The target is a helix-turn-helix transcriptional regulator from an unclassified Adlercreutzia, possibly just one domain of the protein. The binder is a nanobody, and its site is a mostly helical surface with some adjoining loops.

Target sequence: MEERRLIGSRIAFARKAAQLNQAELGREIGVSGQTISNWETARYVPSASDVVALSKTLHCSSDFLLGLSDSFTFTQRNRSSHLR

Starting nanobody: QVQLVESGGGLVQAGGSLRLSCAASGRTDSIDNIGWFRQAQGKEREFVATINWSIGATYYTNSVKGRFTISRDDATNTVYLQMNSLKPEDTAIYYCAAEVEDSDSTLQDQGAYDYWGQGTQVTVSS

This is the structural model for those sequences.
Amino acid sequence: MEERRLIGSRIAFARKAAQLNQAELGREIGVSGQTISNWETARYVPSASDVVALSKTLHCSSDFLLGLSDSFTFTQRNRSSHLR
Amino acid sequence: QVQLVESGGGLVQAGGSLRLSCAASGRTDSIDNIGWFRQAQGKEREFVATINWSIGATYYTNSVKGRFTISRDDATNTVYLQMNSLKPEDTAIYYCAAEVEDSDSTLQDQGAYDYWGQGTQVTVSS
């Protein structure tokens, strides 16, 4: 499997677990929802600064997002567990 | 089209364990996520856990974290839900469900799941 597809799938999973749609995630990190979609479908690869922003916003390690670790964990409770 | 068949339900004492199976067939290469939902008598269906088909990432509702483990067997296209330390409040019909198209939805939203199994009853006696 291509590495960029794995990164895109991991972004999508983390976003969905955080209960954010693509437009909402885009607003949180300062990109368009279309940019999120392009990353998730592997049309484009996020930059290193984009991965840092995703990691902070989605509360998951950059190693998970980059496919360097299989460990994925959200904290048990944070205010974003009920994001709308 | 995807078909899902649950098995492994039954009656168990509180503190006991059960393993549910969800066998997937059909166009399984189209599956994005497999989730488990449960519905207790008189209640709404609720999210339990999800596994991503290709990358193996998992997510659990808070009430089952540390007690339930979701996994996939690549060779048999089967997803398992290992349920340990069962409590009477875990009593429900358990459904597995497949999300097959990338969607702008959440893991917890049952509307995101396109295909559903028929359910298997889990009963935990005190």
């Amino acid at each position: 499997m291509e590495e960029r597809r794995l990164i895109g799938s991991r972004i999508a999973f983390a976003r969905k677990a955080a209960q954010l749609n693509q437009a909402e995630l885009g607003r949180e990190i300062g990109v368009s929802g279309q940019t999120i979609s392009n990353w998730e479908t592997a049309r484009y690869v996020p930059s290193a600064s984009d991965v840092v922003a995703l990691s902070k916003t989605l509360h998951c390690s950059s190693d998970f997002l980059l496919g360097l670790s299989d460990s994925f964990t959200f904290t048990q409770r944070n205010r974003s567990s009920h994001l709308r | 089209q995807v078909q899902l068949v649950e098995s492994g339900g039954g009656l168990v004492q509180a503190g006991g364990s059960l393993r549910l199976s969800c066998a997937a067939s059909g166009r399984t290469d189209s599956i994005d996520n497999i989730g488990w939902f449960r519905q207790a008598q008189g209640k709404e269906r609720e999210f339990v856990a999800t596994i991503n088909w290709s990358i193996g990432a998992t997510y659990y509702t808070n009430s089952v974290k540390g007690r339930f483990t979701i996994s996939r067997d690549d060779a048999t296209n089967t997803v398992y839900l290992q349920m340990n330390s069962l409590k009477p409040e875990d009593t429900a019909i358990y459904y597995c469900a497949a999300e097959v198209e990338d969607s702008d939805s959440t893991l917890q939203d049952q509307g995101a799941y396109d295909y559903w199994g028929q359910g298997t009853q889990v009963t935990v006696s005190s």

Every structure and outcome here is a computational prediction, and none comes from an experiment. Residues are numbered sequentially along each chain, without an antibody numbering scheme.

At the start, the nanobody's CDR2 loop lies over a hydrophobic patch formed by target Phe13, Ala17 and Phe64. CDR3 reaches the same patch and the more polar stretch from target Arg15 to Gln22. Acidic side chains from CDR1 and CDR3 pair with target Lys16. Each mutant is made from, and compared with, the reference: the best design so far.

## Mutant 1

Replacing Asp104 with Asn in CDR3 is predicted to be harmless, with no real gain either. Asn gives up the salt bridge to target Arg15 and the packing on Asn21, but still hydrogen-bonds to the Gln22 backbone. Binder Ser105 gains a backbone hydrogen bond to Arg15, which may compensate. The charge appears dispensable, and the starting design remains the reference.

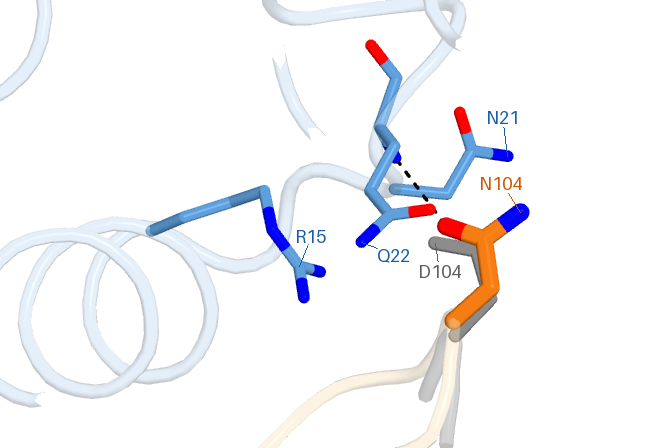
Asp104 to Asn beside target Arg15, Asn21 and Gln22, with the old side chain gray, the new one orange and target residues blue. Throughout, dashed lines are the polar contacts of just the one model drawn; a bond that most other predictions lack is treated as absent in the text.

## Mutant 2

Asp32 to Glu and Asn33 to Gly in CDR1, with Tyr59 to Glu in CDR2, are predicted to be very harmful. No reliable complex emerges. Asp32 had paired with target Lys16, Asn33 had grazed Phe13 and Lys16, and Tyr59 had covered Phe13, Ala17 and Phe74. Putting a charge against that nonpolar surface is a plausible cause, though the three effects cannot be separated.

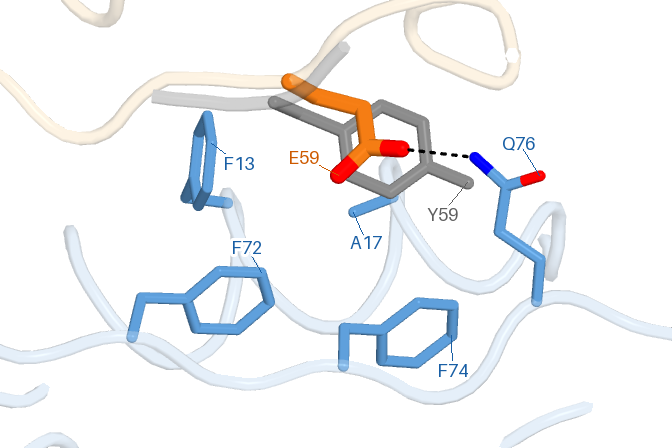
Tyr59 to Glu, with target Phe13, Ala17, Phe72, Phe74 and Gln76.

## Mutant 3

Asn33 to Tyr, Ala57 to Leu and Leu107 to Phe, one in each CDR, are together predicted to be helpful. Tyr33 packs against target Phe13 and Lys16, which Asn only brushed. Leu57 keeps the contacts with target Phe13 and Phe64, and Phe107 those with Phe13, Lys16 and Ala17, though a backbone bond to Lys16 goes.

Binder Ser103 and Ser105 gain backbone hydrogen bonds, while Asp32 loses its salt bridge and Asn52 and Ile55 lose some packing. Larger side chains probably enclose target Phe13 more fully. All three replacements enter the reference.

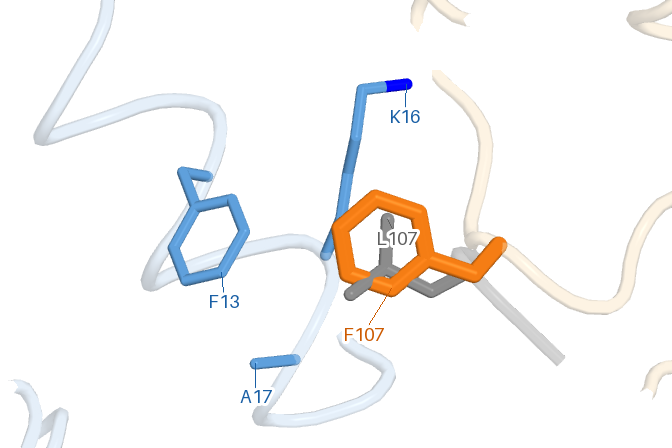
Leu107 to Phe, with target Phe13, Lys16 and Ala17.

## Mutant 4

Combining Leu57 to Val, Tyr59 to Pro and Thr106 to Ser is predicted to be severely harmful, leaving no credible binding pose. All three shrink side chains that touched the target: Leu57 at Phe13 and Phe64, Tyr59 at Phe13 and Ala17, and CDR3's Thr106 at Gln19. Proline may also distort the backbone.

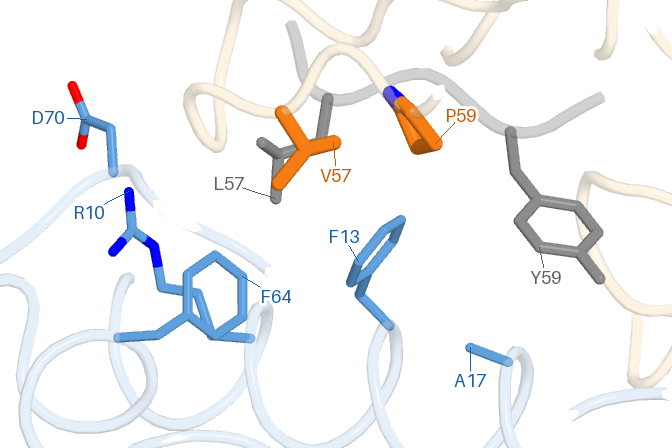
Leu57 to Val and Tyr59 to Pro, with target Arg10, Phe13, Ala17, Phe64 and Asp70.

## Mutant 5

Leu57 to Trp with Asp102 to Tyr is predicted to be harmful. Trp57 extends its packing to target Ser9 and Arg10. In CDR3, Tyr102 removes a negative charge near target Glu40 and hydrogen-bonds to Glu40 and Gln22. However, binder Tyr33 leaves target Lys16, and Ser103 loses its backbone bonds to Arg15 and Lys16. The added bulk may displace more useful contacts than it creates.

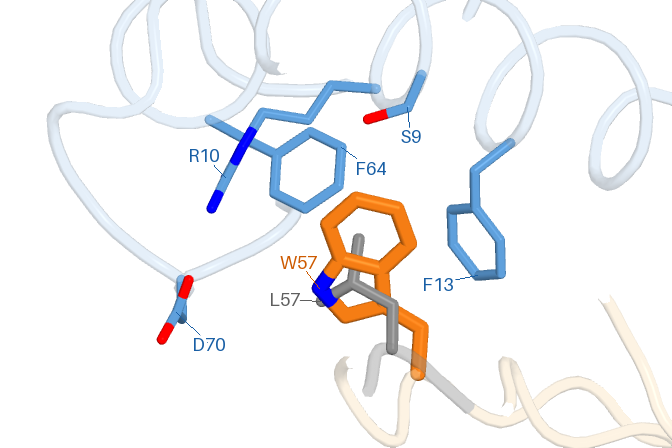
Leu57 to Trp, with target Ser9, Arg10, Phe13, Phe64 and Asp70.

## Mutant 6

Three CDR3 replacements, Asp102 to Ser, Ser105 to Ile and Phe107 to Met, are predicted to be very harmful. The complex can no longer be modelled with confidence. Ile cannot make the side-chain hydrogen bond that Ser105 offered target Lys16, and flexible Met replaces a flat ring over Phe13, Lys16 and Ala17. Either could outweigh removing the charge near target Glu40.

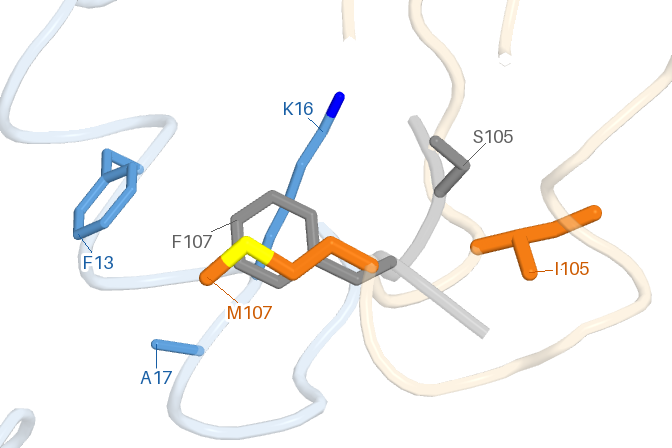
Phe107 to Met and Ser105 to Ile, with target Phe13, Lys16 and Ala17.

## Mutant 7

The pair Leu57 to Ile and Tyr59 to His is predicted to be harmful. Ile57 meets the same target residues as Leu, but His59 retains only Ala17 and loses Phe13. The smaller, more polar ring may cover the patch poorly, although Ile's different shape could also contribute.

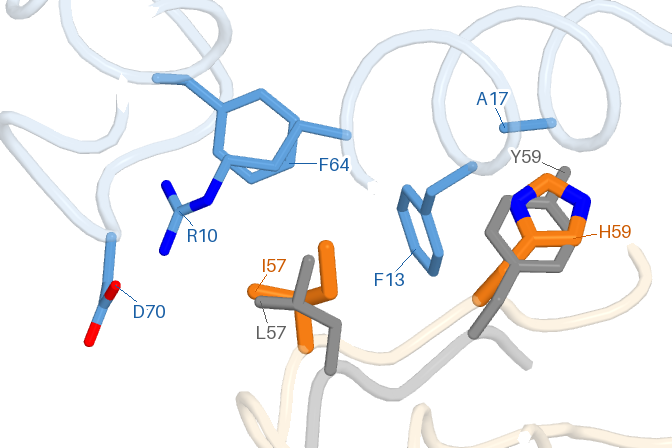
Leu57 to Ile and Tyr59 to His, with target Arg10, Phe13, Ala17, Phe64 and Asp70.

## Mutant 8

On its own, Leu57 to Gly is predicted to be harmful. Gly loses target Phe64 and scarcely reaches Phe13, and binder Tyr59 also slips off Phe13. Binder Asn52 and Ile55 regain some packing, apparently too little to compensate. This single replacement suggests that Leu57 both fills hydrophobic space and steadies its neighbors.

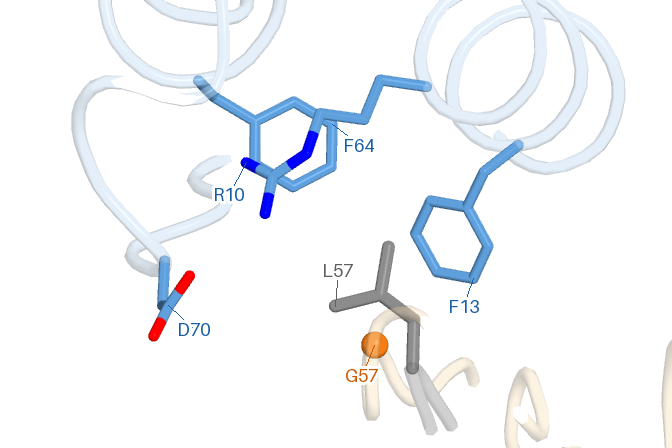
Leu57 to Gly, with target Arg10, Phe13, Phe64 and Asp70.

## Mutant 9

Tyr33 to Phe alongside Asp104 to Asn is predicted to be harmful. Phe33 still packs on target Phe13 and Lys16, while Asn104 again gives up the Arg15 salt bridge. Because Asn104 was tolerated earlier, suspicion falls on the missing tyrosine hydroxyl. That test used a different reference, however, and the contacts reveal no role for the hydroxyl.

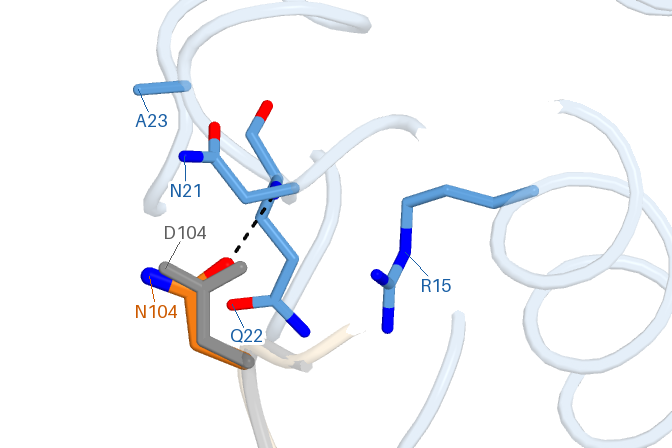
Asp104 to Asn, with target Arg15, Asn21, Gln22 and Ala23.

## Mutant 10

In CDR2, Asn52 to His plus Ile55 to Leu is predicted to be helpful. Asn52 had no lasting contact, and His just reaches target Ser9. Ile55 only skimmed target Leu6, Ser9 and Arg10, whereas Leu55 settles against Leu6, a hydrophobic pairing that may explain the gain. Binder Ser105 adds a backbone bond to target Lys16, as Ser103 loses one to Arg15. Both replacements are carried forward.

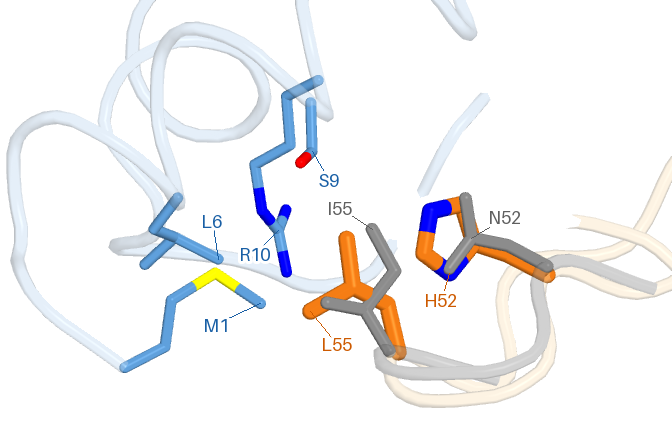
Ile55 to Leu and Asn52 to His, with target Met1, Leu6, Ser9 and Arg10.

## Mutant 11

Reverting Tyr33 to Asn and Leu55 to Ile is predicted to be harmful. Firm packing on target Phe13, Lys16 and Leu6 fades to glancing contact, and binder Ser103 and Ser105 lose their hydrogen bonds to Lys16. This supports the value of Tyr33 and Leu55 as a pair, without dividing the credit.

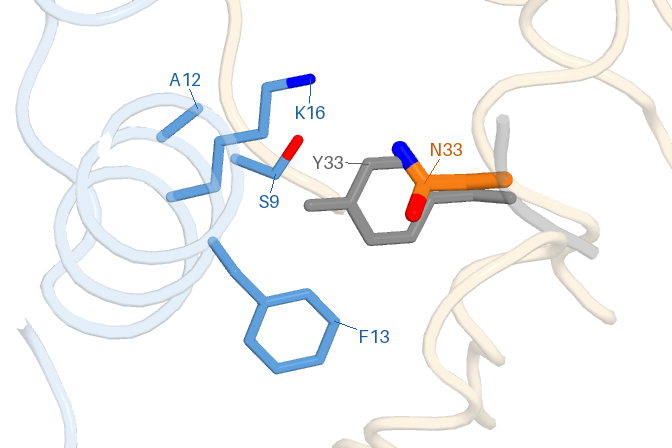
Tyr33 to Asn, with target Ser9, Ala12, Phe13 and Lys16.

## Mutant 12

Asp104 to Ser with Ser105 to Gly is predicted to be helpful. The salt bridge to target Arg15 goes, as do Ser105's bonds to Lys16. Instead, binder residues 103 to 105 all make backbone hydrogen bonds with Arg15, and Ser104 bonds backbone to backbone with Gln22.

Binder Thr106 gains target Leu20 and Tyr59 bonds to Gln19, while Tyr33 and Ser103 lose contacts with Lys16 and Gln108 leaves Gln19. Smaller residues may let the loop's backbone fit more closely. This mutant becomes the reference.

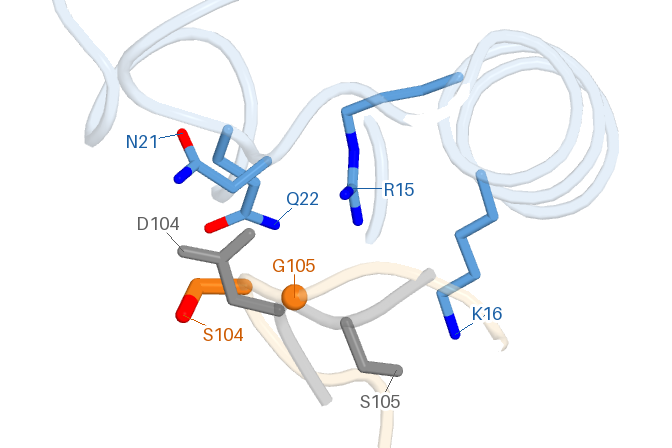
Asp104 to Ser and Ser105 to Gly, with target Arg15, Lys16, Asn21 and Gln22.

## Mutant 13

Leu57 to Ile and Ser104 to Thr are predicted to be strongly harmful together. Both keep their target partners, Phe13 and Phe64 for Ile57 and Arg15 and Gln22 for Thr104. Binder Asp102 loses a salt bridge to target Lys16, but the contacts hardly explain so large a drop. Both new side chains branch next to the backbone, which might strain the fit.

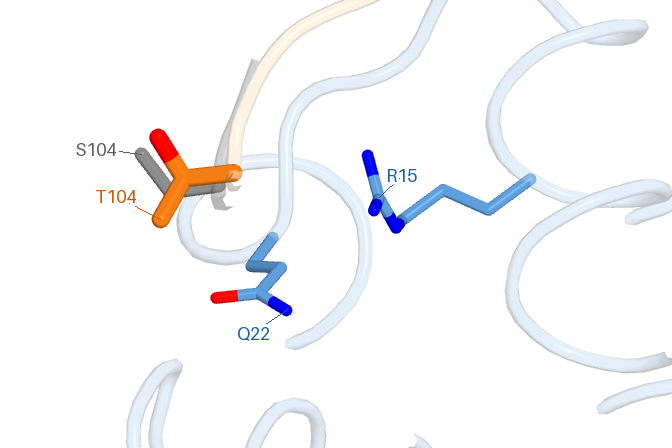
Ser104 to Thr, with target Arg15 and Gln22.

## Mutant 14

A single replacement in CDR1, Asp32 to Ile, is predicted to be helpful. Neither side chain makes steady contact with the target, so the effect is presumably indirect. Binder Tyr33 regains target Lys16, and Ser103 hydrogen-bonds to it. Binder Asp102 exchanges its Lys16 salt bridge and its unfavorable closeness to Glu40 for packing on Thr41. Ile32 joins the reference.

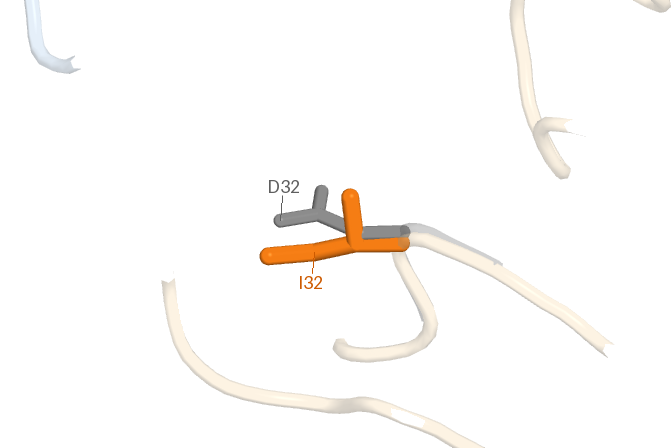
Asp32 to Ile, with no target residue close enough to be drawn.

## Mutant 15

Tyr59 to Trp, paired with Ser104 to Asn, is predicted to be harmful. Trp59 adds packing on target Phe72 but loses tyrosine's hydrogen bond to the Ala17 backbone. Asn104 keeps serine's contacts and adds another bond to the target Gln22 backbone. The lost Ala17 bond or the extra bulk may outweigh these additions.

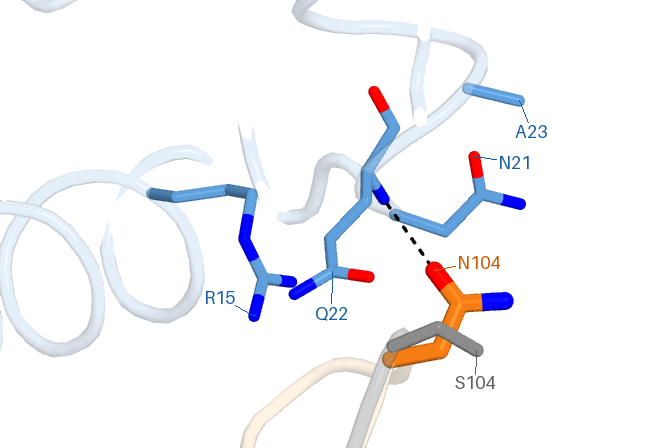
Ser104 to Asn, with target Arg15, Asn21, Gln22 and Ala23.

## Mutant 16

Together, Tyr33 to Ser, Leu57 to Ile and Tyr59 to Trp are predicted to be very harmful. Ser33 no longer holds target Phe13 or Lys16, and binder Ser103 loses its bond to Lys16. Ile57 keeps its partners, while Trp59 again trades the target Ala17 backbone bond for Phe72. Binder His52 moves onto Phe13, but probably cannot replace the missing tyrosine ring.

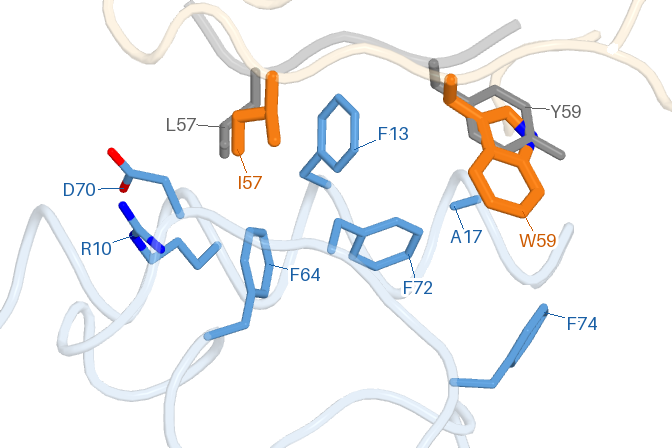
Tyr59 to Trp and Leu57 to Ile, with target Arg10, Phe13, Ala17, Phe64, Asp70, Phe72 and Phe74.

## What the predictions favor

The best design is mutant 14, predicted to bind far better than the start, with a confidently modelled interface. It carries Ile32, Tyr33, His52, Leu55, Leu57, Ser104, Gly105 and Phe107.

Its sequence: QVQLVESGGGLVQAGGSLRLSCAASGRTDSIIYIGWFRQAQGKEREFVATIHWSLGLTYYTNSVKGRFTISRDDATNTVYLQMNSLKPEDTAIYYCAAEVEDSSGTFQDQGAYDYWGQGTQVTVSS

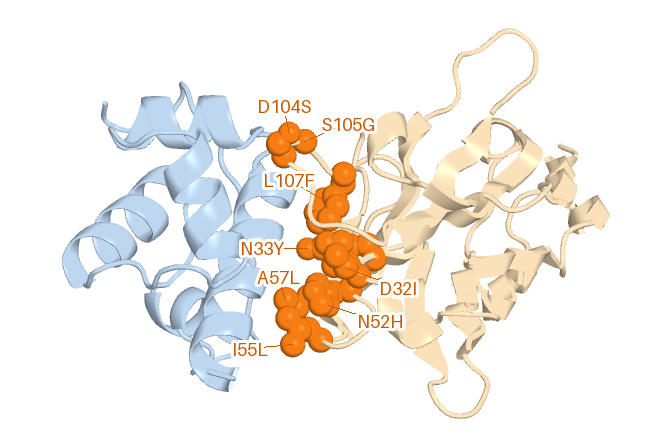
The whole final complex, with the target pale blue, the binder pale orange and side chains that differ from the start as orange spheres.

The predictions favor surrounding target Phe13 with aromatic and hydrophobic side chains: binder Tyr33, Leu57, Tyr59 and Phe107. Leu57 also covers target Phe64, Tyr59 hydrogen-bonds to the Ala17 backbone, and Leu55 extends the packing to Leu6. Target Lys16 takes both ring packing and polar partners, here binder Glu99 and Ser103. Along target Arg15 and Gln22, small residues at binder positions 104 and 105 and their backbone hydrogen bonds are favored, with no salt bridge required. At binder position 32, just outside the interface, Ile is preferred to Asp.

Avoid removing the side chain at binder position 57. More tentatively, since these replacements came in groups, avoid Ile, Val or Trp there, substitutes for either tyrosine, and Thr or Asn in place of Ser104. On this target, additional contacts alone do not guarantee better predicted binding.